# Designing a nanobody against a pentapeptide repeat protein

The target is a pentapeptide repeat-containing protein from an unclassified Thermosynechococcus.

Target sequence: MRQLLETRQCPNCDLRGANLMDANLFKANLAGANLEGAYLAGANLFGANLERANLNRASLYLAILVNANLAGAQLVGTRLTLTNLVNANLSGANLENAVMKGANMIDVDLTAANLKGADLDRANLSGANLRQTIFDRPPSP

Starting nanobody, numbered sequentially like the target: QVQLQESGGGLVQAGGSLRLSCAASGSDVSTAIMTWYRQAPGKQREWVATMVSSGTINYASSVEGRFTLSRDNAKNTVYLQMNSLKPEDTAVYYCNLFKGKDSYWGQGTQVTVSS

The two are predicted to dock like this:
Amino acid sequence: MRQLLETRQCPNCDLRGANLMDANLFKANLAGANLEGAYLAGANLFGANLERANLNRASLYLAILVNANLAGAQLVGTRLTLTNLVNANLSGANLENAVMKGANMIDVDLTAANLKGADLDRANLSGANLRQTIFDRPPSP
Amino acid sequence: QVQLQESGGGLVQAGGSLRLSCAASGSDVSTAIMTWYRQAPGKQREWVATMVSSGTINYASSVEGRFTLSRDNAKNTVYLQMNSLKPEDTAVYYCNLFKGKDSYWGQGTQVTVSS
């Protein structure tokens, strides 16, 4: 944990339940890291690499993820309320049941992302790439 | 109680045009994510186009340049203008309204494109 805060390098790290509230993680390498249930409220993740990271049930309330790479990340049930995701890459991410109330998602890439059950109340999706994005399960045939 | 009613489907020759409508009641299309899907017999439902509340629109590559999604907030209706129709566009077309956490579906309208 201290290594991450000092070096900003923790690819494939086990950070389950870590307390990273308000942490400075600017351009951190967290690719493939396990952040399940981590506390990241208010964290600065500007330009961070979270590709294929597990953020299931993590809290990112008010976190900064501008320009972050979250491609293929697992974000099931993740709290993203008021999170700044401007220009973030969420392509192929699994956001099932994520809470994104009031999230700033201007110019976000959601190509092929799974948003089934997600709460997008007051989220700003202006300029978003929504190609093949799944917002709901189709009705039974 | 949110309800969606699709209309405007029918039989058309290849190269022709149709305009589908999705009229909503009980929720405003202007504040929702509005999506058209289609389903051909024996196939999985396919995404066609999505408009978000700000007016940003995305199209499936198979329809881009031929289909245009628009909305009329005063009539609480979204439209799918389908030009240069091909037999491959034959399907039941479904409208979806997604707002907040909630999702609503219409019953569908049949589009048949003859060669």
């Amino acid at each position: 944990m201290r290594q991450l805060l000092e070096t900003r390098q923790c690819p494939n790290c086990d950070l389950r339940g870590a307390n990273l509230m308000d942490a400075n993680l600017f351009k951190a390498n967290l690719a493939g890291a396990n952040l399940e249930g981590a506390y990241l409220a208010g964290a600065n993740l500007f330009g961070a690499n979270l590709e294929r990271a597990n953020l299931n049930r993590a809290s990112l309330y008010l976190a900064i993820l501008v320009n972050a790479n979250l491609a293929g990340a697992q974000l099931v049930g993740t709290r993203l309320t008021l999170t700044n995701l401007v220009n973030a890459n969420l392509s192929g991410a699994n956001l099932e049941n994520a809470v994104m109330k009031g999230a700033n998602m201007i110019d976000v890439d959601l190509t092929a992302a799974n948003l089934k059950g997600a709460d997008l109340d007051r989220a700003n999706l202006s300029g978003a790439n929504l190609r093949q994005t799944i917002f709901d399960r189709p009705p039974s045939p | 109680q949110v309800q969606l009613q699709e209309s405007g489907g029918g039989l058309v020759q290849a190269g022709g045009s149709l305009r589908l409508s999705c009229a909503a009641s009980g929720s405003d299309v202007s504040t929702a994510i509005m999506t058209w899907y289609r389903q051909a017999p024996g196939k999985q439902r396919e995404w066609v186009a999505t408009m978000v509340s700000s007016g940003t629109i995305n199209y499936a590559s198979s329809v881009e340049g031929r289909f245009t999604l628009s909305r009329d907030n005063a009539k609480n209706t979204v439209y799918l203008q389908m030009n240069s129709l091909k037999p491959e566009d034959t399907a039941v077309y479904y409208c979806n309204l997604f707002k907040g956490k909630d999702s609503y579906w219409g019953q569908g309208t049949q589009v048949t494109v003859s060669s």

All structures and binding effects here are a model's predictions, not measurements.

## The CDR2 and CDR3 edges

The Asn58→Glu variant should bind less tightly than the starting design. In CDR2, Asn58 hydrogen-bonds to the backbone of target Ala128 and Leu130. Glutamate is longer and cannot donate such bonds, which may be why the model finds no reliable binding pose.

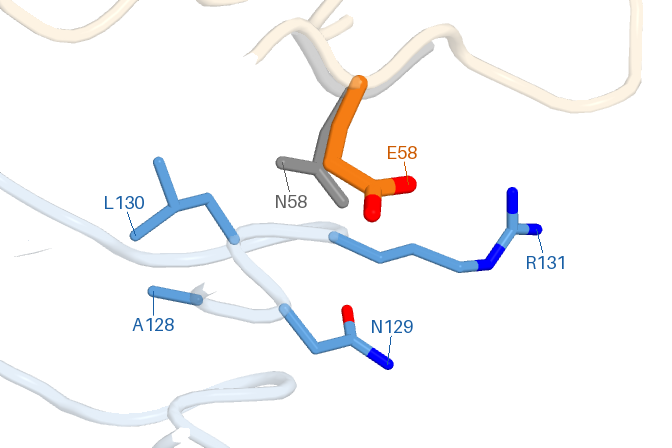
Asn58→Glu beside target Ala128 to Arg131, with the old side chain gray, the new one orange and the target blue. Dashes in these pictures mark polar contacts in a single prediction; the description keeps to bonds found in a majority of the models.

Together, Tyr59→Arg and Gly100→Ala decrease predicted affinity. Both original residues bond through their backbones, Tyr59 in CDR2 to target Arg131 and Gly100 in CDR3 to target Leu120. The variant's placement is uncertain, and either substitution could be responsible.

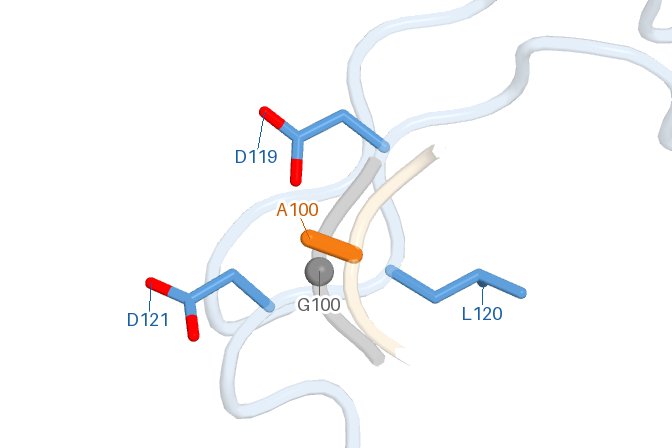
Gly100→Ala near target Asp119, Leu120 and Asp121.

Phe98→Leu with Gly100→Tyr is predicted to be affinity-reducing. The pair removes a CDR3 ring that rests against target Phe135 and adds bulk beside target Leu120. Either might disturb the loop, and no dependable pose emerges.

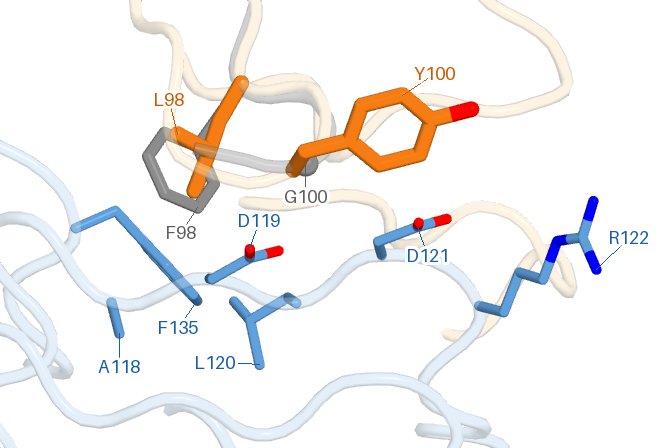
Phe98→Leu and Gly100→Tyr with target Ala118 to Arg122 and Phe135.

Ser103→Asn sends predicted affinity down. Ser103 in CDR3 hydrogen-bonds to target Asp136. Asparagine can donate a bond too, but the complex becomes uncertain, suggesting that the site suits serine's short reach.

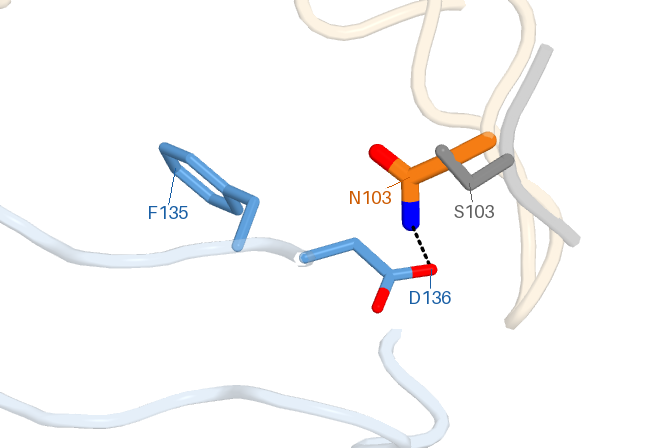
Ser103→Asn beside target Phe135 and Asp136.

The predicted effect of Phe98→Tyr is a large improvement. The ring keeps its contact with target Phe135 and now also meets Leu120, while the added hydroxyl bonds to the backbone of target Ala118. Tyrosine seems to satisfy both a greasy surface and its polar rim. This becomes the best design so far.

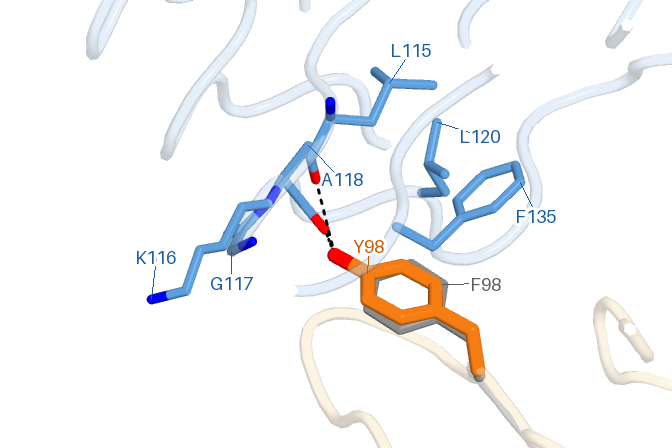
Phe98→Tyr among target Leu115, Ala118, Leu120 and Phe135.

## Along CDR2 and across to CDR3

The variant with Tyr59→Trp and Asn96→Asp should bind far less tightly than the best design so far. Trp59 retains the backbone bond to target Arg131. Position 96 in CDR3 only grazes target Asp136, but now brings a like charge near it. Elsewhere, binder Trp105 loses its bond to that aspartate, and binder Val52 loses contact with target Leu130. Repulsion is plausible, though neither substitution is tested alone.

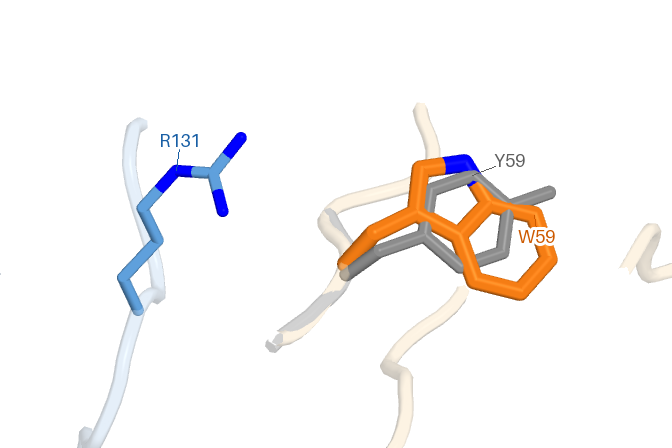
Tyr59→Trp next to target Arg131.

Combining Thr50→Asn and Ser54→Gln in CDR2 increases predicted affinity. Thr50 hardly reaches the target, whereas Asn50 bonds to the backbone of target Leu130. Gln54 trades serine's bond to target Ser126 for one to the Leu125 backbone, and lies along Asn124 to Ser126. Both substitutions are carried forward.

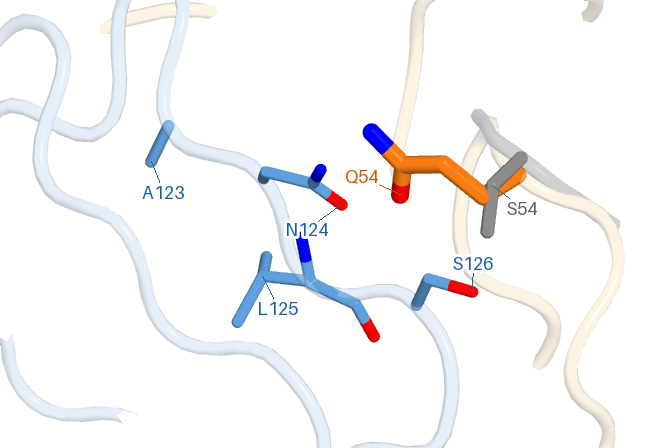
Ser54→Gln along target Ala123 to Ser126.

The reversal Gln54→Ser, with Asn50 retained, is expected to be affinity-reducing. Serine recovers its bond to target Ser126 but gives up the contacts with Asn124 and Leu125. Glutamine therefore contributes in its own right, probably through its longer reach, and it stays.

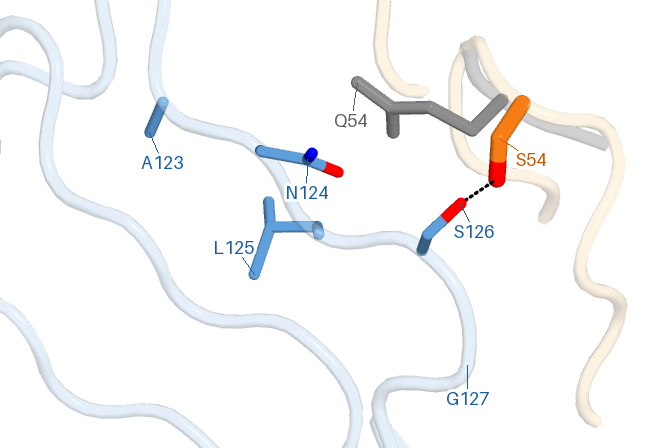
Gln54→Ser along target Ala123 to Gly127.

With Gly100→Leu and Ser103→Gly, predicted affinity falls. Leu100 keeps the backbone bond to target Leu120 and adds contact with Asp121, so a side chain can fit here. Gly103 loses serine's hold on target Asp136. That loss is a likely cause, although the pairing leaves it unproven.

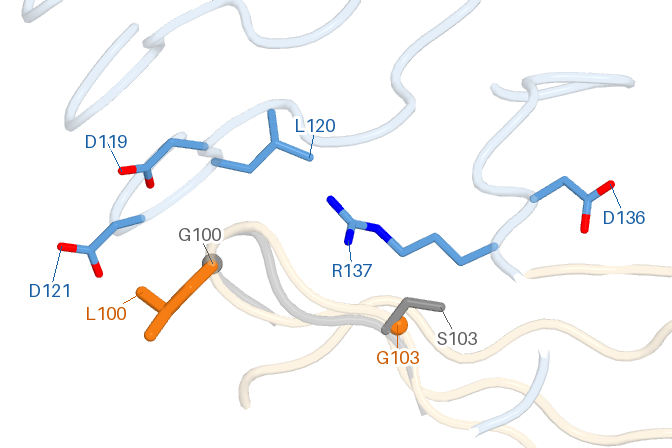
Gly100→Leu and Ser103→Gly with target Asp119 to Asp121, Asp136 and Arg137.

The modelled effect of Thr56→Val is a large reduction in binding. Thr56 in CDR2 hydrogen-bonds to the backbone of target Gly127. Valine has nearly the same shape and touches target Ser126 and Gly127, but cannot make the bond. Binder Val52 also loses contact with target Leu125, so the hydroxyl may help seat the whole loop.

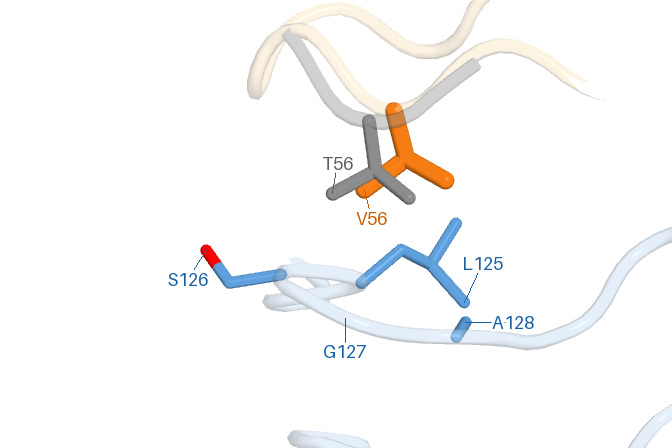
Thr56→Val beside target Leu125 to Ala128.

The Lys101→Arg variant should bind about as well as the best design so far. Both CDR3 side chains lie against target Asp119, and the site seems indifferent to which one supplies the positive charge. Lysine stays.

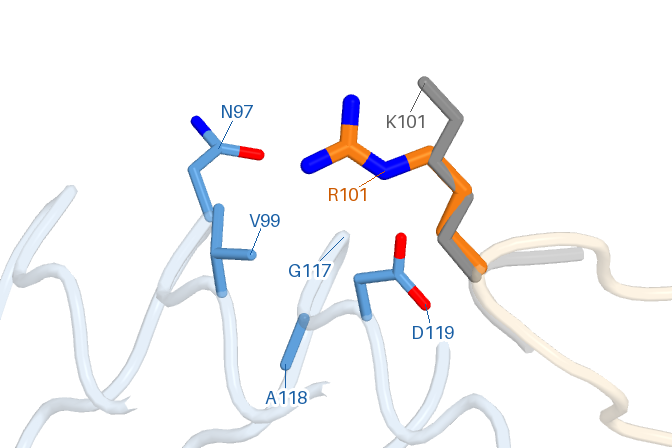
Lys101→Arg near target Gly117, Ala118 and Asp119.

Asn58→Ser decreases predicted affinity. In the best design so far, Asn58 lies against target Asn129, Leu130 and Arg131. Serine makes a hydrogen bond to the Leu130 backbone but packs only against Arg131. The bond apparently does not make up for the smaller contact surface.

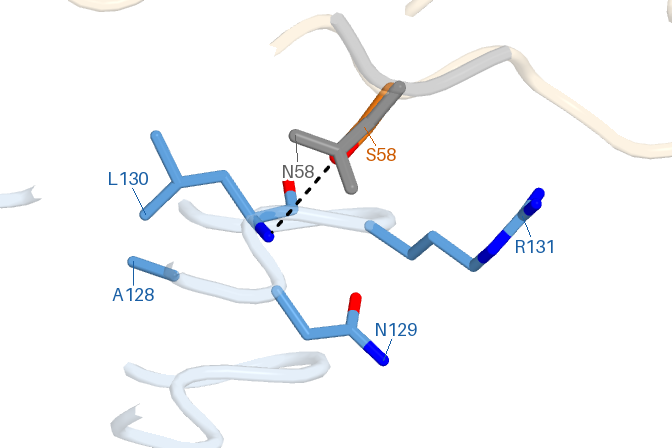
Asn58→Ser beside target Ala128 to Arg131.

## Around target Leu125 and Phe135

Val52→Phe with Gly100→Lys is predicted to be strongly affinity-reducing. Val52 in CDR2 nestles against target Leu125 and Leu130, where a ring may be too large, and lysine adds bulk and charge at the backbone bond to target Leu120. With no trustworthy pose, the two effects cannot be separated.

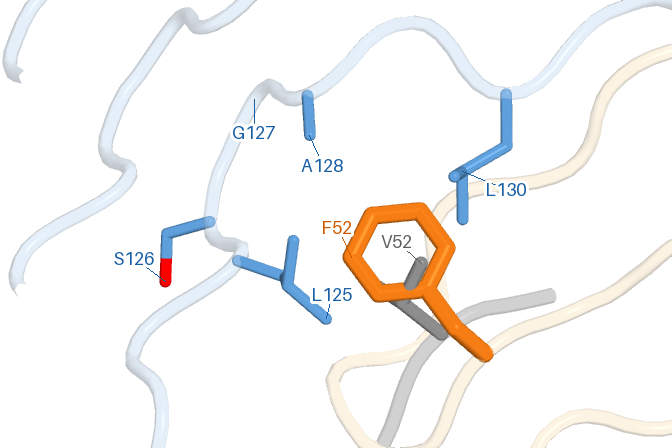
Val52→Phe near target Leu125 to Ala128 and Leu130.

Tyr98→His with Ser103→Lys sends predicted affinity sharply down. Histidine lacks the hydroxyl that reaches the backbone of target Ala118. Lysine complements target Asp136 in charge but is much longer than the serine bonded there. Two CDR3 anchors change at once, and the model cannot place the binder with confidence.

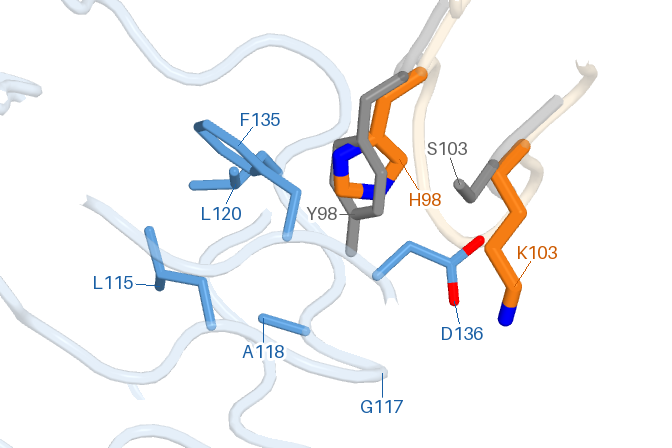
Tyr98→His and Ser103→Lys with target Ala118, Leu120, Phe135 and Asp136.

The computed effect of Thr35→Leu is an improvement. Thr35 in CDR1 only brushes target Phe135, while the longer, nonpolar leucine packs against the ring, presumably filling a gap. Leu35 joins the best design so far.

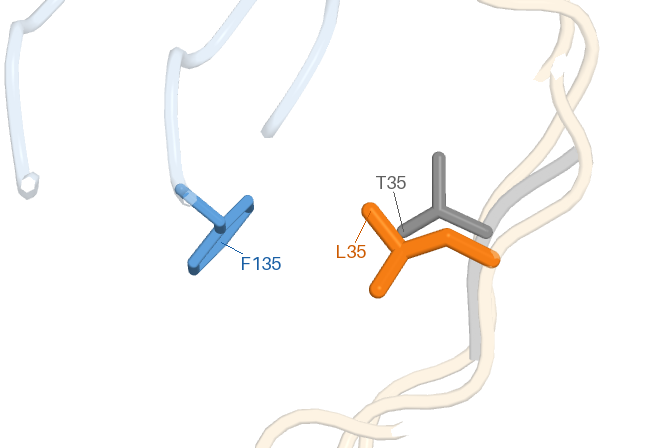
Thr35→Leu beside target Phe135.

The Tyr98→Ser variant should bind far less tightly than the best design so far. Tyr98 now bonds to the backbone of target Leu115 and Ala118 and packs against Leu120 and Phe135. Serine keeps only the Phe135 contact. A hydroxyl seems to help here only when a long ring carries it to the target backbone.

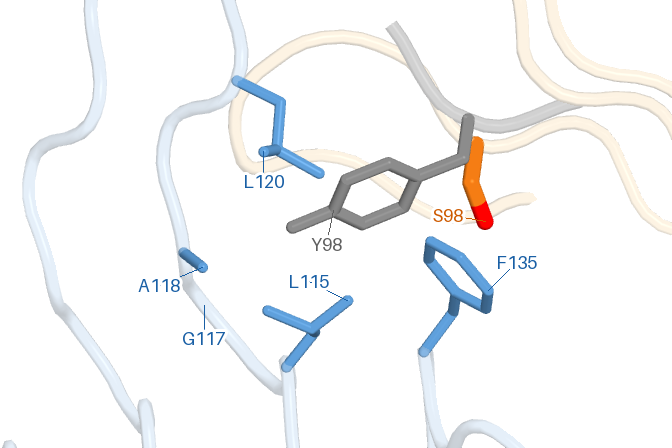
Tyr98→Ser among target Leu115, Ala118, Leu120 and Phe135.

Ile33→Val leaves predicted affinity about the same. Ile33 in CDR1 touches target Leu125 and Phe135, and valine reaches only Phe135. The Leu125 contact from this position appears to matter little. Isoleucine stays.

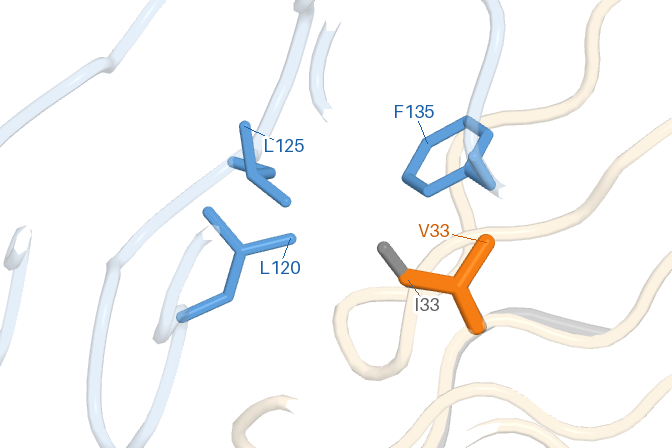
Ile33→Val near target Leu120, Leu125 and Phe135.

## What this target wants

The best design overall carries Thr35→Leu, Thr50→Asn, Ser54→Gln and Phe98→Tyr. It has a confidently modelled interface and is predicted to bind far better than the starting nanobody.

Final sequence: QVQLQESGGGLVQAGGSLRLSCAASGSDVSTAIMLWYRQAPGKQREWVANMVSQGTINYASSVEGRFTLSRDNAKNTVYLQMNSLKPEDTAVYYCNLYKGKDSYWGQGTQVTVSS

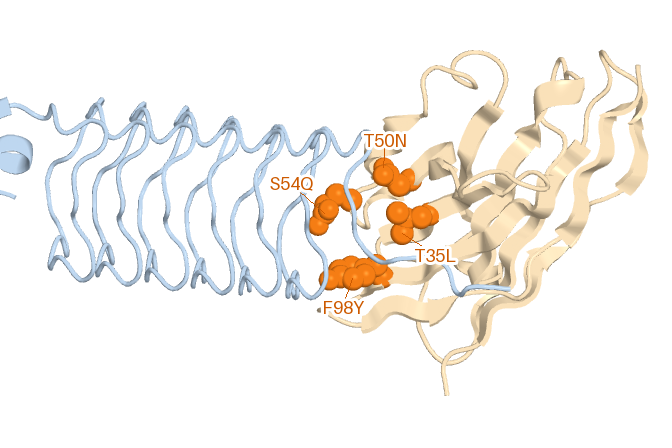
The final complex, with the target pale blue, the binder pale orange and the side chains that differ from the start as orange spheres.

The predictions favor nonpolar packing around target Phe135, Leu120, Leu125 and Leu130. On the binder, that means tyrosine at 98, whose hydroxyl also reaches the target backbone, leucine at 35, and isoleucine or valine at 33. Val52 covers Leu125 and Leu130, though it is never changed alone.

Along the target backbone from Ala123 to Leu130, they favor neutral hydrogen-bonding side chains of the right length: Gln54, Thr56 and Asn58. Asn50 bonds here too, but its own contribution is not isolated. Target Asp136 pairs with binder Ser103 and Trp105, and lysine and arginine serve about equally at binder position 101. The framework adds a salt bridge from Glu64 to target Arg131 and packing from Arg45 and Trp47, all left unchanged.

The predictions argue against removing the hydroxyl at binder position 56, shrinking 54 or 98 to serine, placing glutamate or serine at 58, and replacing Ser103. Substitutions at Val52, Tyr59, Asn96 and Gly100 appear only in pairs that score worse, so they call for caution without being individually ruled out.